# Minibinder variants against a Myxococcota hemerythrin domain-containing protein

Target sequence: MGFLRKLFNKDTTTDVLELLTSQHSEMDELFAMLEKGEGNRAALFTELADMLAAHSTAEEKVFYPAIMSKDTEAKLQESVEEHLAIKRVLADLISMKLDDDMFVAKLKVLKEQVAHHAHEEEEKDLFPKVKDMFASHERAALGNEVLVMFEDLMLTHPYKTVPAETAFAAKLPPVTR

Starting binder: DYYERVLEMYAKNFQMLREAQRNARPESEEERREFEEFAREYAEDQRAGLEFFLERRRKALAQ

Modelled complex:
């Protein structure tokens, strides 16, 4: 197991729930660094904004449609509305000067919305339902797809589209399961 | 395009497995059995994931 697992494990088997949880943790770290004033604030905020944009888009276009069911519909409807609220606050921050007196306060509001959505609504409630709905290889396939879309989006500075995404929540497909 | 990159990922994964199988030099019968079991499970998981992706793509295109 050791030799082959080393060759394949890192790049070829990513449970979508582990991937998304890892991205949530990365955003927590960026929020913490921004709040402490460590490092280059402009670079850290751009990284955070890009991650939020790419992460939410991959969820909306790949993950949420794939997991839509009678059991997840209400939570997913709530999730896309939470994404909209997050995008509205993020759009405000994108338009602000980094030395604006209210930047840190607005950043704290964004952090609290992201933490509630990611840790309370998704990790604690939604993800256990998804784990019960899908076999491990199906979650790995979804993880690969989410990662491909996320990485492609990150190349484009996806934070730039966020101000145009603040009128309506993302559309969800109808329940088919 | 995203769909093409997903297909390329699966093709690369299958090719990497075939190369590992061709180049394997297990040093014990236990290591050989572990290798064969891992290779079979990995191939089955990749094939099932690819079929799952293609089915979802077909449904998306039909909407």
């Amino acid at each position: 197991m050791g030799f082959l697992r080393k060759l394949f494990n890192k790049d070829t088997t990513t449970d979508v729930l582990e991937l998304l949880t890892s991205q949530h943790s990365e955003m927590d770290e960026l929020f913490a660094m921004l709040e402490k004033g460590e490092g280059n604030r402009a670079a850290l905020f751009t990284e955070l904004a890009d991650m939020l944009a790419a992460h939410s888009t991959a969820e909306e276009k790949v993950f949420y449609p794939a997991i839509m069911s009678k059991d997840t519909e209400a939570k997913l409807q709530e999730s896309v509305e939470e994404h909209l609220a997050i995008k509205r606050v993020l759009a405000d921050l994108i338009s602000m000067k980094l030395d604006d007196d209210m930047f840190v306060a607005k950043l704290k509001v964004l952090k609290e919305q992201v933490a509630h959505h990611a840790h309370e609504e998704e990790e604690k409630d939604l993800f256990p339902k998804v784990k019960d709905m899908f076999a491990s290889h199906e979650r790995a396939a979804l993880g690969n797809e989410v990662l491909v879309m996320f990485e492609d989006l990150m190349l484009t500075h996806p934070y730039k589209t966020v101000p145009a995404e603040t009128a309506f929540a993302a559309k969800l497909p109808p329940v088919t399961r | 395009d995203y769909y093409e990159r997903v297909l390329e990922m699966y093709a690369k994964n299958f090719q990497m497995l075939r190369e590992a199988q061709r180049n394997a030099r297990p040093e014990s019968e236990e290591e050989r059995r572990e290798f064969e079991e891992f290779a079979r499970e990995y191939a089955e998981d990749q094939r099932a994931g690819l079929e799952f992706f293609l089915e979802r793509r077909r449904k998306a295109l039909a909407q």

All structures described here, and every gain, loss or lack of change, were computed rather than measured.

## The second helix and its neighbours

Round 1 made the binder replacement Gly49Asp in helix 2, where the glycine had grazed target His137 and Ala141. The variant ranked lower than the starting design, which remained the template. It could not be placed reliably on the target. A charged carboxylate may be hard to accommodate so close to the target helix.

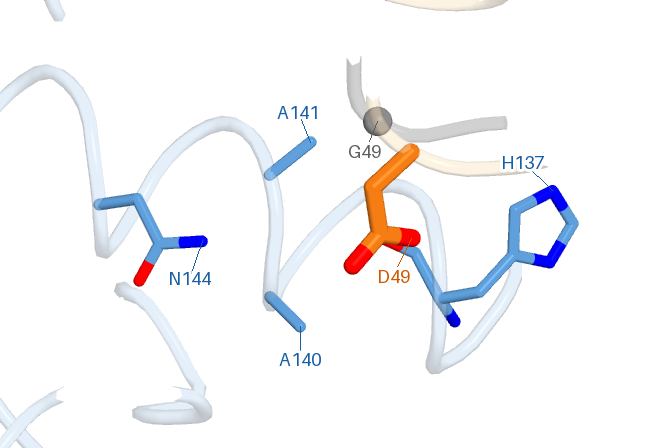
Gly49Asp beside target His137 and Ala141, with the old residue gray, the new one orange and target residues blue. The close-ups each come from a single predicted structure, whose polar contacts are dashed; only those that persist from model to model count as bonds in the text.

Round 2 tried Glu34Gln + Phe53His. Glu34 had brushed target Met1, and Phe53 had rested against target Glu145. Predicted affinity was lower. No dependable model of the complex emerged, and neither replacement could be singled out.

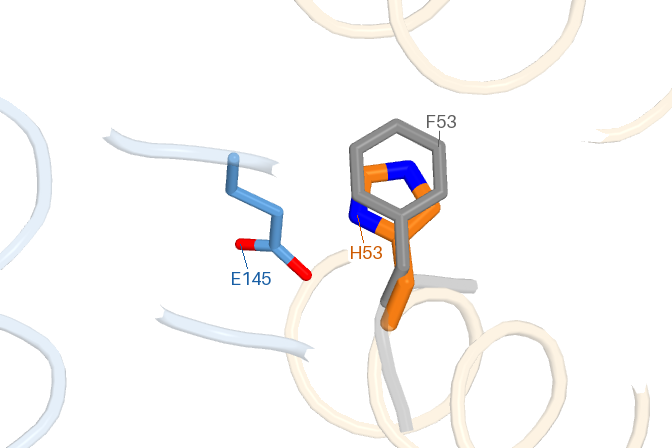
Phe53His next to target Glu145.

In round 3, Phe52Thr removed a ring that had lain against target Phe134, Glu138 and Leu142. The ranking was about the same, and the template was kept. Thr52 only skimmed target His137, and the binder shifted. Its Met9 and Tyr10 gained contacts while its Tyr2 and Asn13 lost some, so the changes may have balanced out.

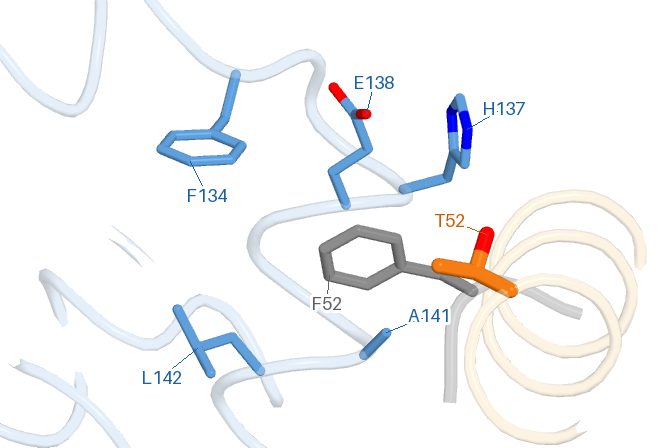
Phe52Thr near target Phe134, His137, Glu138 and Leu142.

Round 4 combined Tyr10Leu + Phe53Tyr. Tyr10, in helix 1, had lightly touched target Ala141 and Asn144, while Phe53 had met target Glu145. The pair was expected to hurt. The binding mode was uncertain, leaving no contacts to explain why.

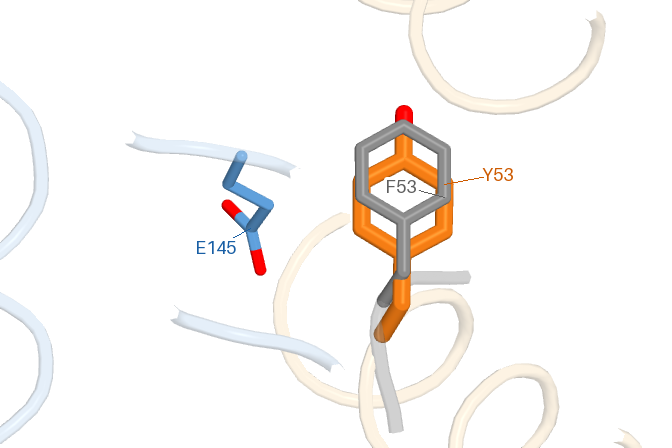
Phe53Tyr beside target Glu145.

Round 5 tested Gly49Ser, at the glycine that lay just within reach of target His137 and Ala141. Predicted affinity was far higher, and this variant became the template. Ser49 sat against His137 and hydrogen-bonded to the backbone of both target residues. Binder Asn13 also gained a hydrogen bond to the backbone of target Thr12, and binder Phe35 and Arg56 reached target Met1 and Leu142, respectively. Serine probably suits this close approach because it offers a hydroxyl with little bulk and no charge.

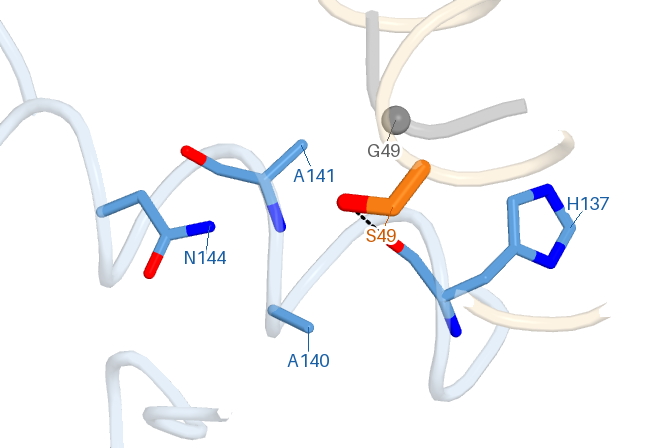
Gly49Ser near target His137, Ala140 and Ala141.

## Aromatic contacts along both helices

Round 6 introduced Tyr2Asn + Ala48Gly. Tyr2 had hydrogen-bonded to target Glu145 and covered target Val148 and Met149, while Ala48 had met target His137. The variant ranked lower. Asn2 kept only Val148, and Gly48 scarcely reached His137. Lost nonpolar contact at either site, or glycine's tendency to loosen a helix, could be responsible.

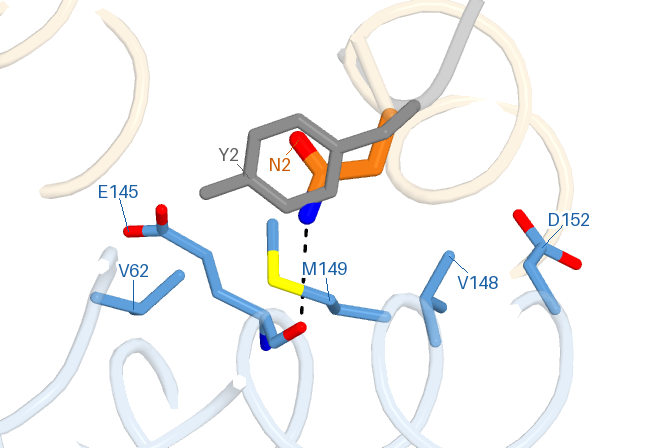
Tyr2Asn near target Glu145, Val148 and Met149.

Round 7 paired Leu17His + Phe52Val. Leu17 had grazed target Phe8, and Phe52 had nestled among target Phe134, Glu138, Ala141 and Leu142. The pair was expected to reduce affinity greatly. His17 lay against Phe8, but Val52 retained only Ala141. Since threonine at 52 had been tolerated on the earlier template, losing the ring may not be the whole explanation.

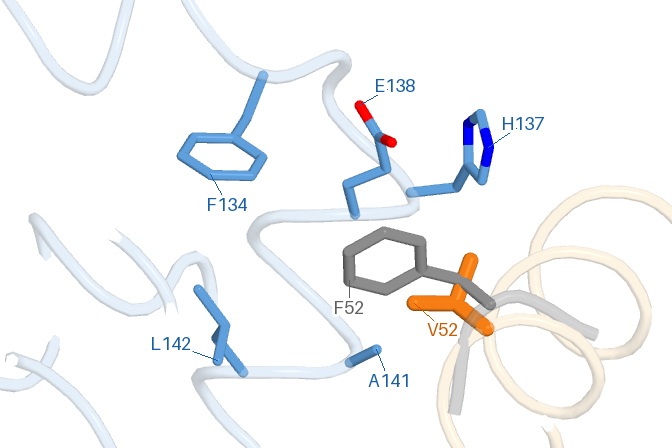
Phe52Val among target Phe134, Glu138, Ala141 and Leu142.

Round 8 used Leu17His + Phe53Gln, changing the leucine near target Phe8 and the ring on target Glu145. It ranked far lower. His17 again met Phe8, and Gln53 touched target Ala141 and hydrogen-bonded to Glu145, but a salt bridge between binder Glu41 and target Arg5 disappeared. Both His17 variants also lost contacts with target Met1 and Thr12. That makes the histidine a suspect, although it was never tested alone.

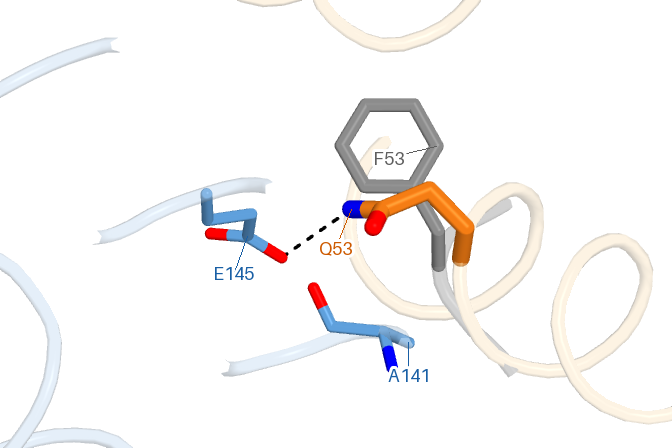
Phe53Gln beside target Ala141 and Glu145.

In round 9, Tyr10Gln replaced a tyrosine that hydrogen-bonded to target Asn144 in the template. Predicted affinity was lower. Gln10 made only glancing contact with Asn144, and binder Gln46 lost its hydrogen bond to target Thr13. Glutamine probably lacked the reach and rigidity to stand in for tyrosine.

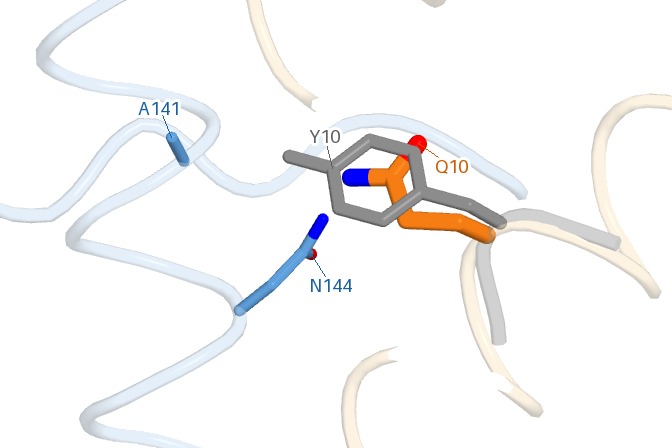
Tyr10Gln near target Ala141 and Asn144.

Round 10 made Tyr42Arg in helix 2. The tyrosine had leaned on target Phe8 and Thr12, hydrogen-bonding to the latter. The replacement was expected to help, and it joined Ser49 in the template. Arg42 hardly touched Thr12, and binder Asn13 and Gln46 lost hydrogen bonds. Meanwhile, binder Met9 gained contact with target Leu147 and Val148, and binder Tyr2 moved its hydrogen bond to the backbone of target Glu145. These mixed changes did not clearly explain the gain.

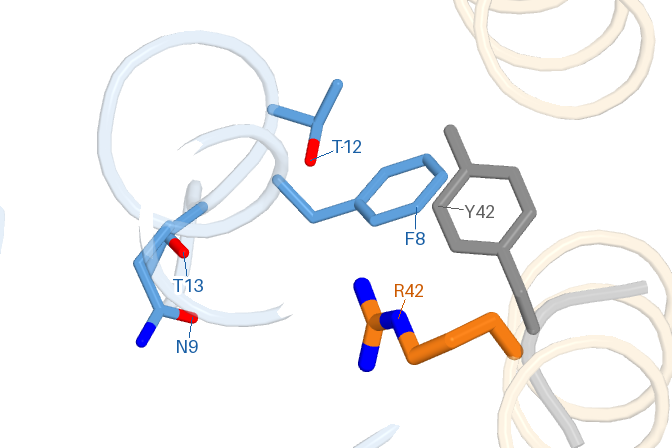
Tyr42Arg near target Phe8, Thr12 and Thr13.

## The ends of the second helix

Round 11 tried Arg56Trp, where the arginine had touched target Leu142 and formed a salt bridge with target Glu145. Predicted affinity was far lower. The complex could not be modelled with confidence, plausibly because a bulky, neutral ring cannot replace the charge pair.

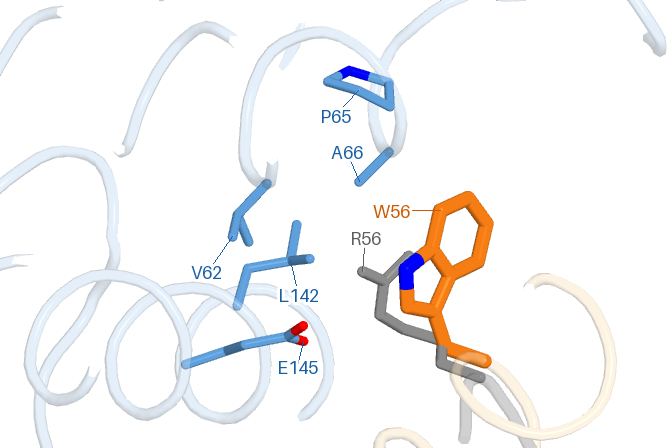
Arg56Trp near target Ala66, Leu142 and Glu145.

Round 12 combined Glu31Asp + Phe35Leu. Glu31 had brushed target Met1, and Phe35 had rested on target Met1 and Leu4. Predicted affinity was essentially unchanged, so the template stayed. Asp31 reached target Phe3, while Leu35 only grazed Leu4. The new contact may have offset the losses, or this edge may simply tolerate conservative replacements.

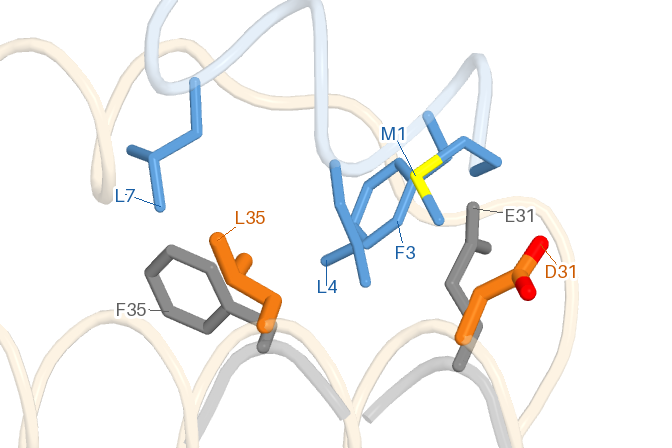
Glu31Asp + Phe35Leu beside target Met1, Phe3 and Leu4.

In round 13, Glu31His changed the same glutamate at the fringe of target Met1. The variant ranked lower. His31 had no lasting contact with the target, but so marginal a loss did little to explain the result.

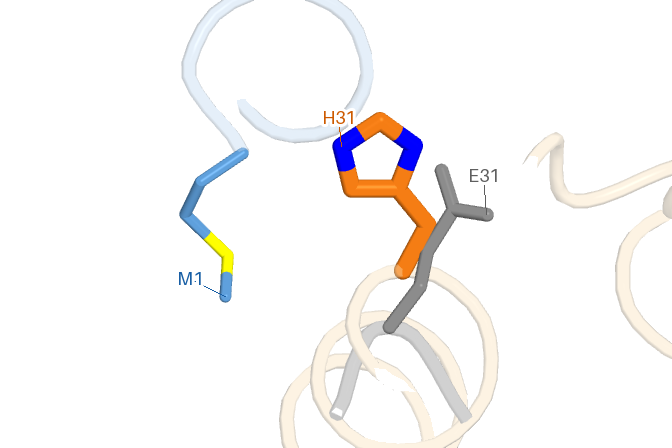
Glu31His near target Met1.

## Along the target helix from Ser136 to Asp152

Round 14 tested Tyr10Gln + Ser49Arg. Tyr10 had hydrogen-bonded to target Asn144, and Ser49 to the backbone of target His137 and Ala141. The pair was expected to hurt badly. All these bonds vanished, although Arg49 lay against target His137 and Ala140. Tyr10Gln alone had cost less on an earlier template, which suggests that exchanging the small hydroxyl for a long, charged side chain added to the damage.

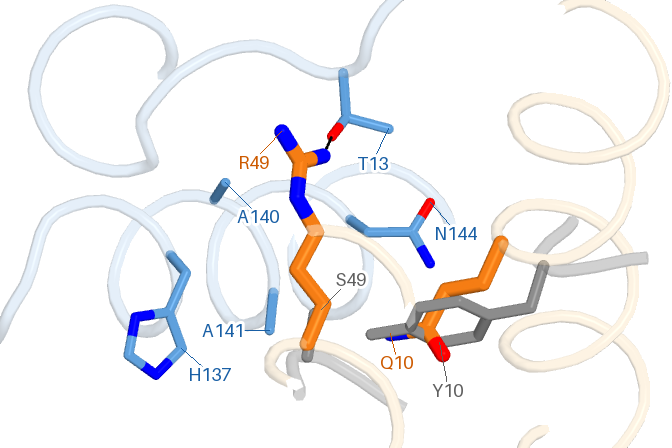
Tyr10Gln + Ser49Arg near target His137, Ala140, Ala141 and Asn144.

Round 15 introduced Met9Val + Asp45Glu. Met9 had spanned target Asn144, Leu147 and Val148, and Asp45 had skimmed target His137. The pair was expected to enhance affinity, and both entered the template. Val9 touched only Asn144, while Glu45 lightly met target Ser136 and His137. The contacts offered no clear reason for the improvement, and neither replacement could be credited alone.

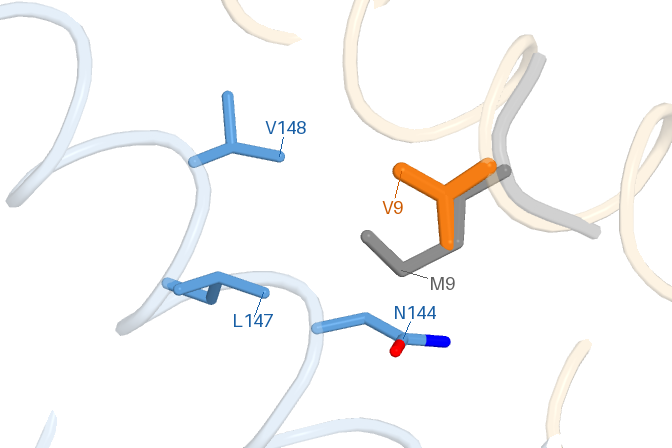
Met9Val beside target Asn144, Leu147 and Val148.

Round 16 paired Val9Ser + Phe52Arg. Val9 had sat against target Asn144, and Phe52 against target Glu138, Ala141 and Leu142. The variant ranked far lower. No reliable binding mode was found. Both replacements made nonpolar contacts polar, and a charge beside Ala141 and Leu142 may have been costly.

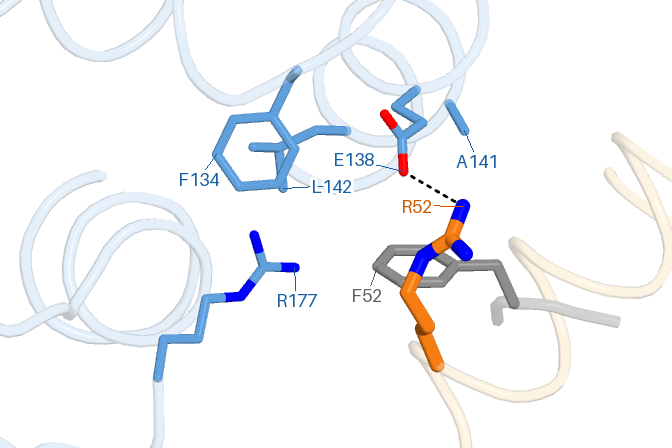
Phe52Arg near target Phe134, Glu138, Ala141 and Leu142.

Round 17 made Arg5Lys + Arg56Asp. Binder Arg5 had formed a salt bridge with target Asp152, and Arg56 another with target Glu145. Predicted affinity was far lower. The binder took a different position without either bridge, with Lys5 against target Asp152, Leu153 and Thr156, and Asp56 against target Lys171. Repulsion between Asp56 and target Glu145 is a likely cause, though the lysine may have contributed.

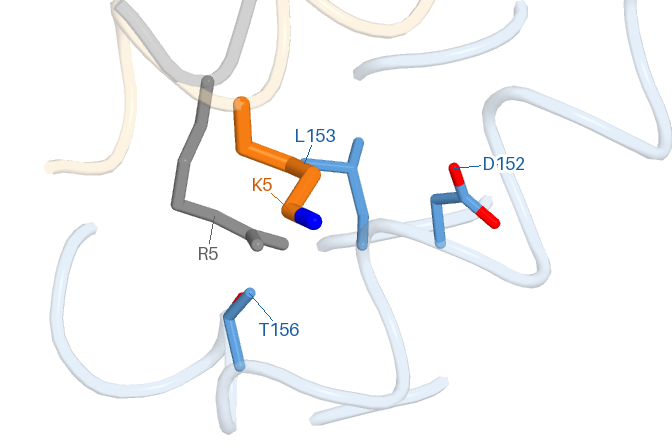
Arg5Lys near target Asp152, Leu153 and Thr156, with the old binder laid onto the new pose.

## The whole interface

The best design overall came from round 15 and carried Met9Val + Tyr42Arg + Asp45Glu + Gly49Ser. It ranked far higher than the start, and its interface was predicted with confidence.

Final binder: DYYERVLEVYAKNFQMLREAQRNARPESEEERREFEEFARERAEEQRASLEFFLERRRKALAQ

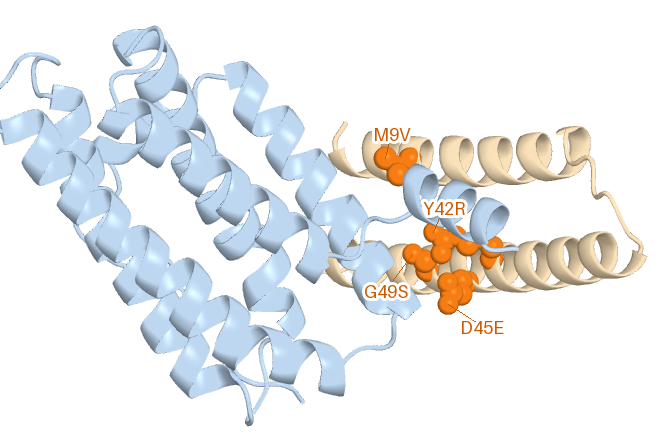
The final complex, with the target pale blue, the binder pale orange and side chains that differ from the start as orange spheres.

The predictions favor a binder that lays both helices along the target stretch from His137 to Asp152. The clearest preference is serine at binder position 49, small enough to fit and able to hydrogen-bond to the target backbone. Binder Arg56 and Arg5 supply positive charges opposite target Glu145 and Asp152. Binder Tyr2, Val6, Val9, Ala48, Phe52 and Phe53 provide aromatic and aliphatic packing around them, although their separate contributions are mostly untested and position 52 tolerated threonine. Tyrosine is preferred to glutamine at 10.

A second patch, around target Leu4 and Phe8, is covered by the binder's nonpolar Leu17, Ala20, Phe35 and Phe38. Beside it, the predictions favor arginine over tyrosine at binder position 42, which hydrogen-bonded to target Thr12 in the final model.

On the binder, the predictions argue against charged residues at 49, giving up the positive charge at 56, and histidine at 31. Histidine at 17, arginine at 52, more polar residues at 9 or 53, and smaller ones at 2 or 48 also look unfavorable, though that evidence comes only from paired replacements.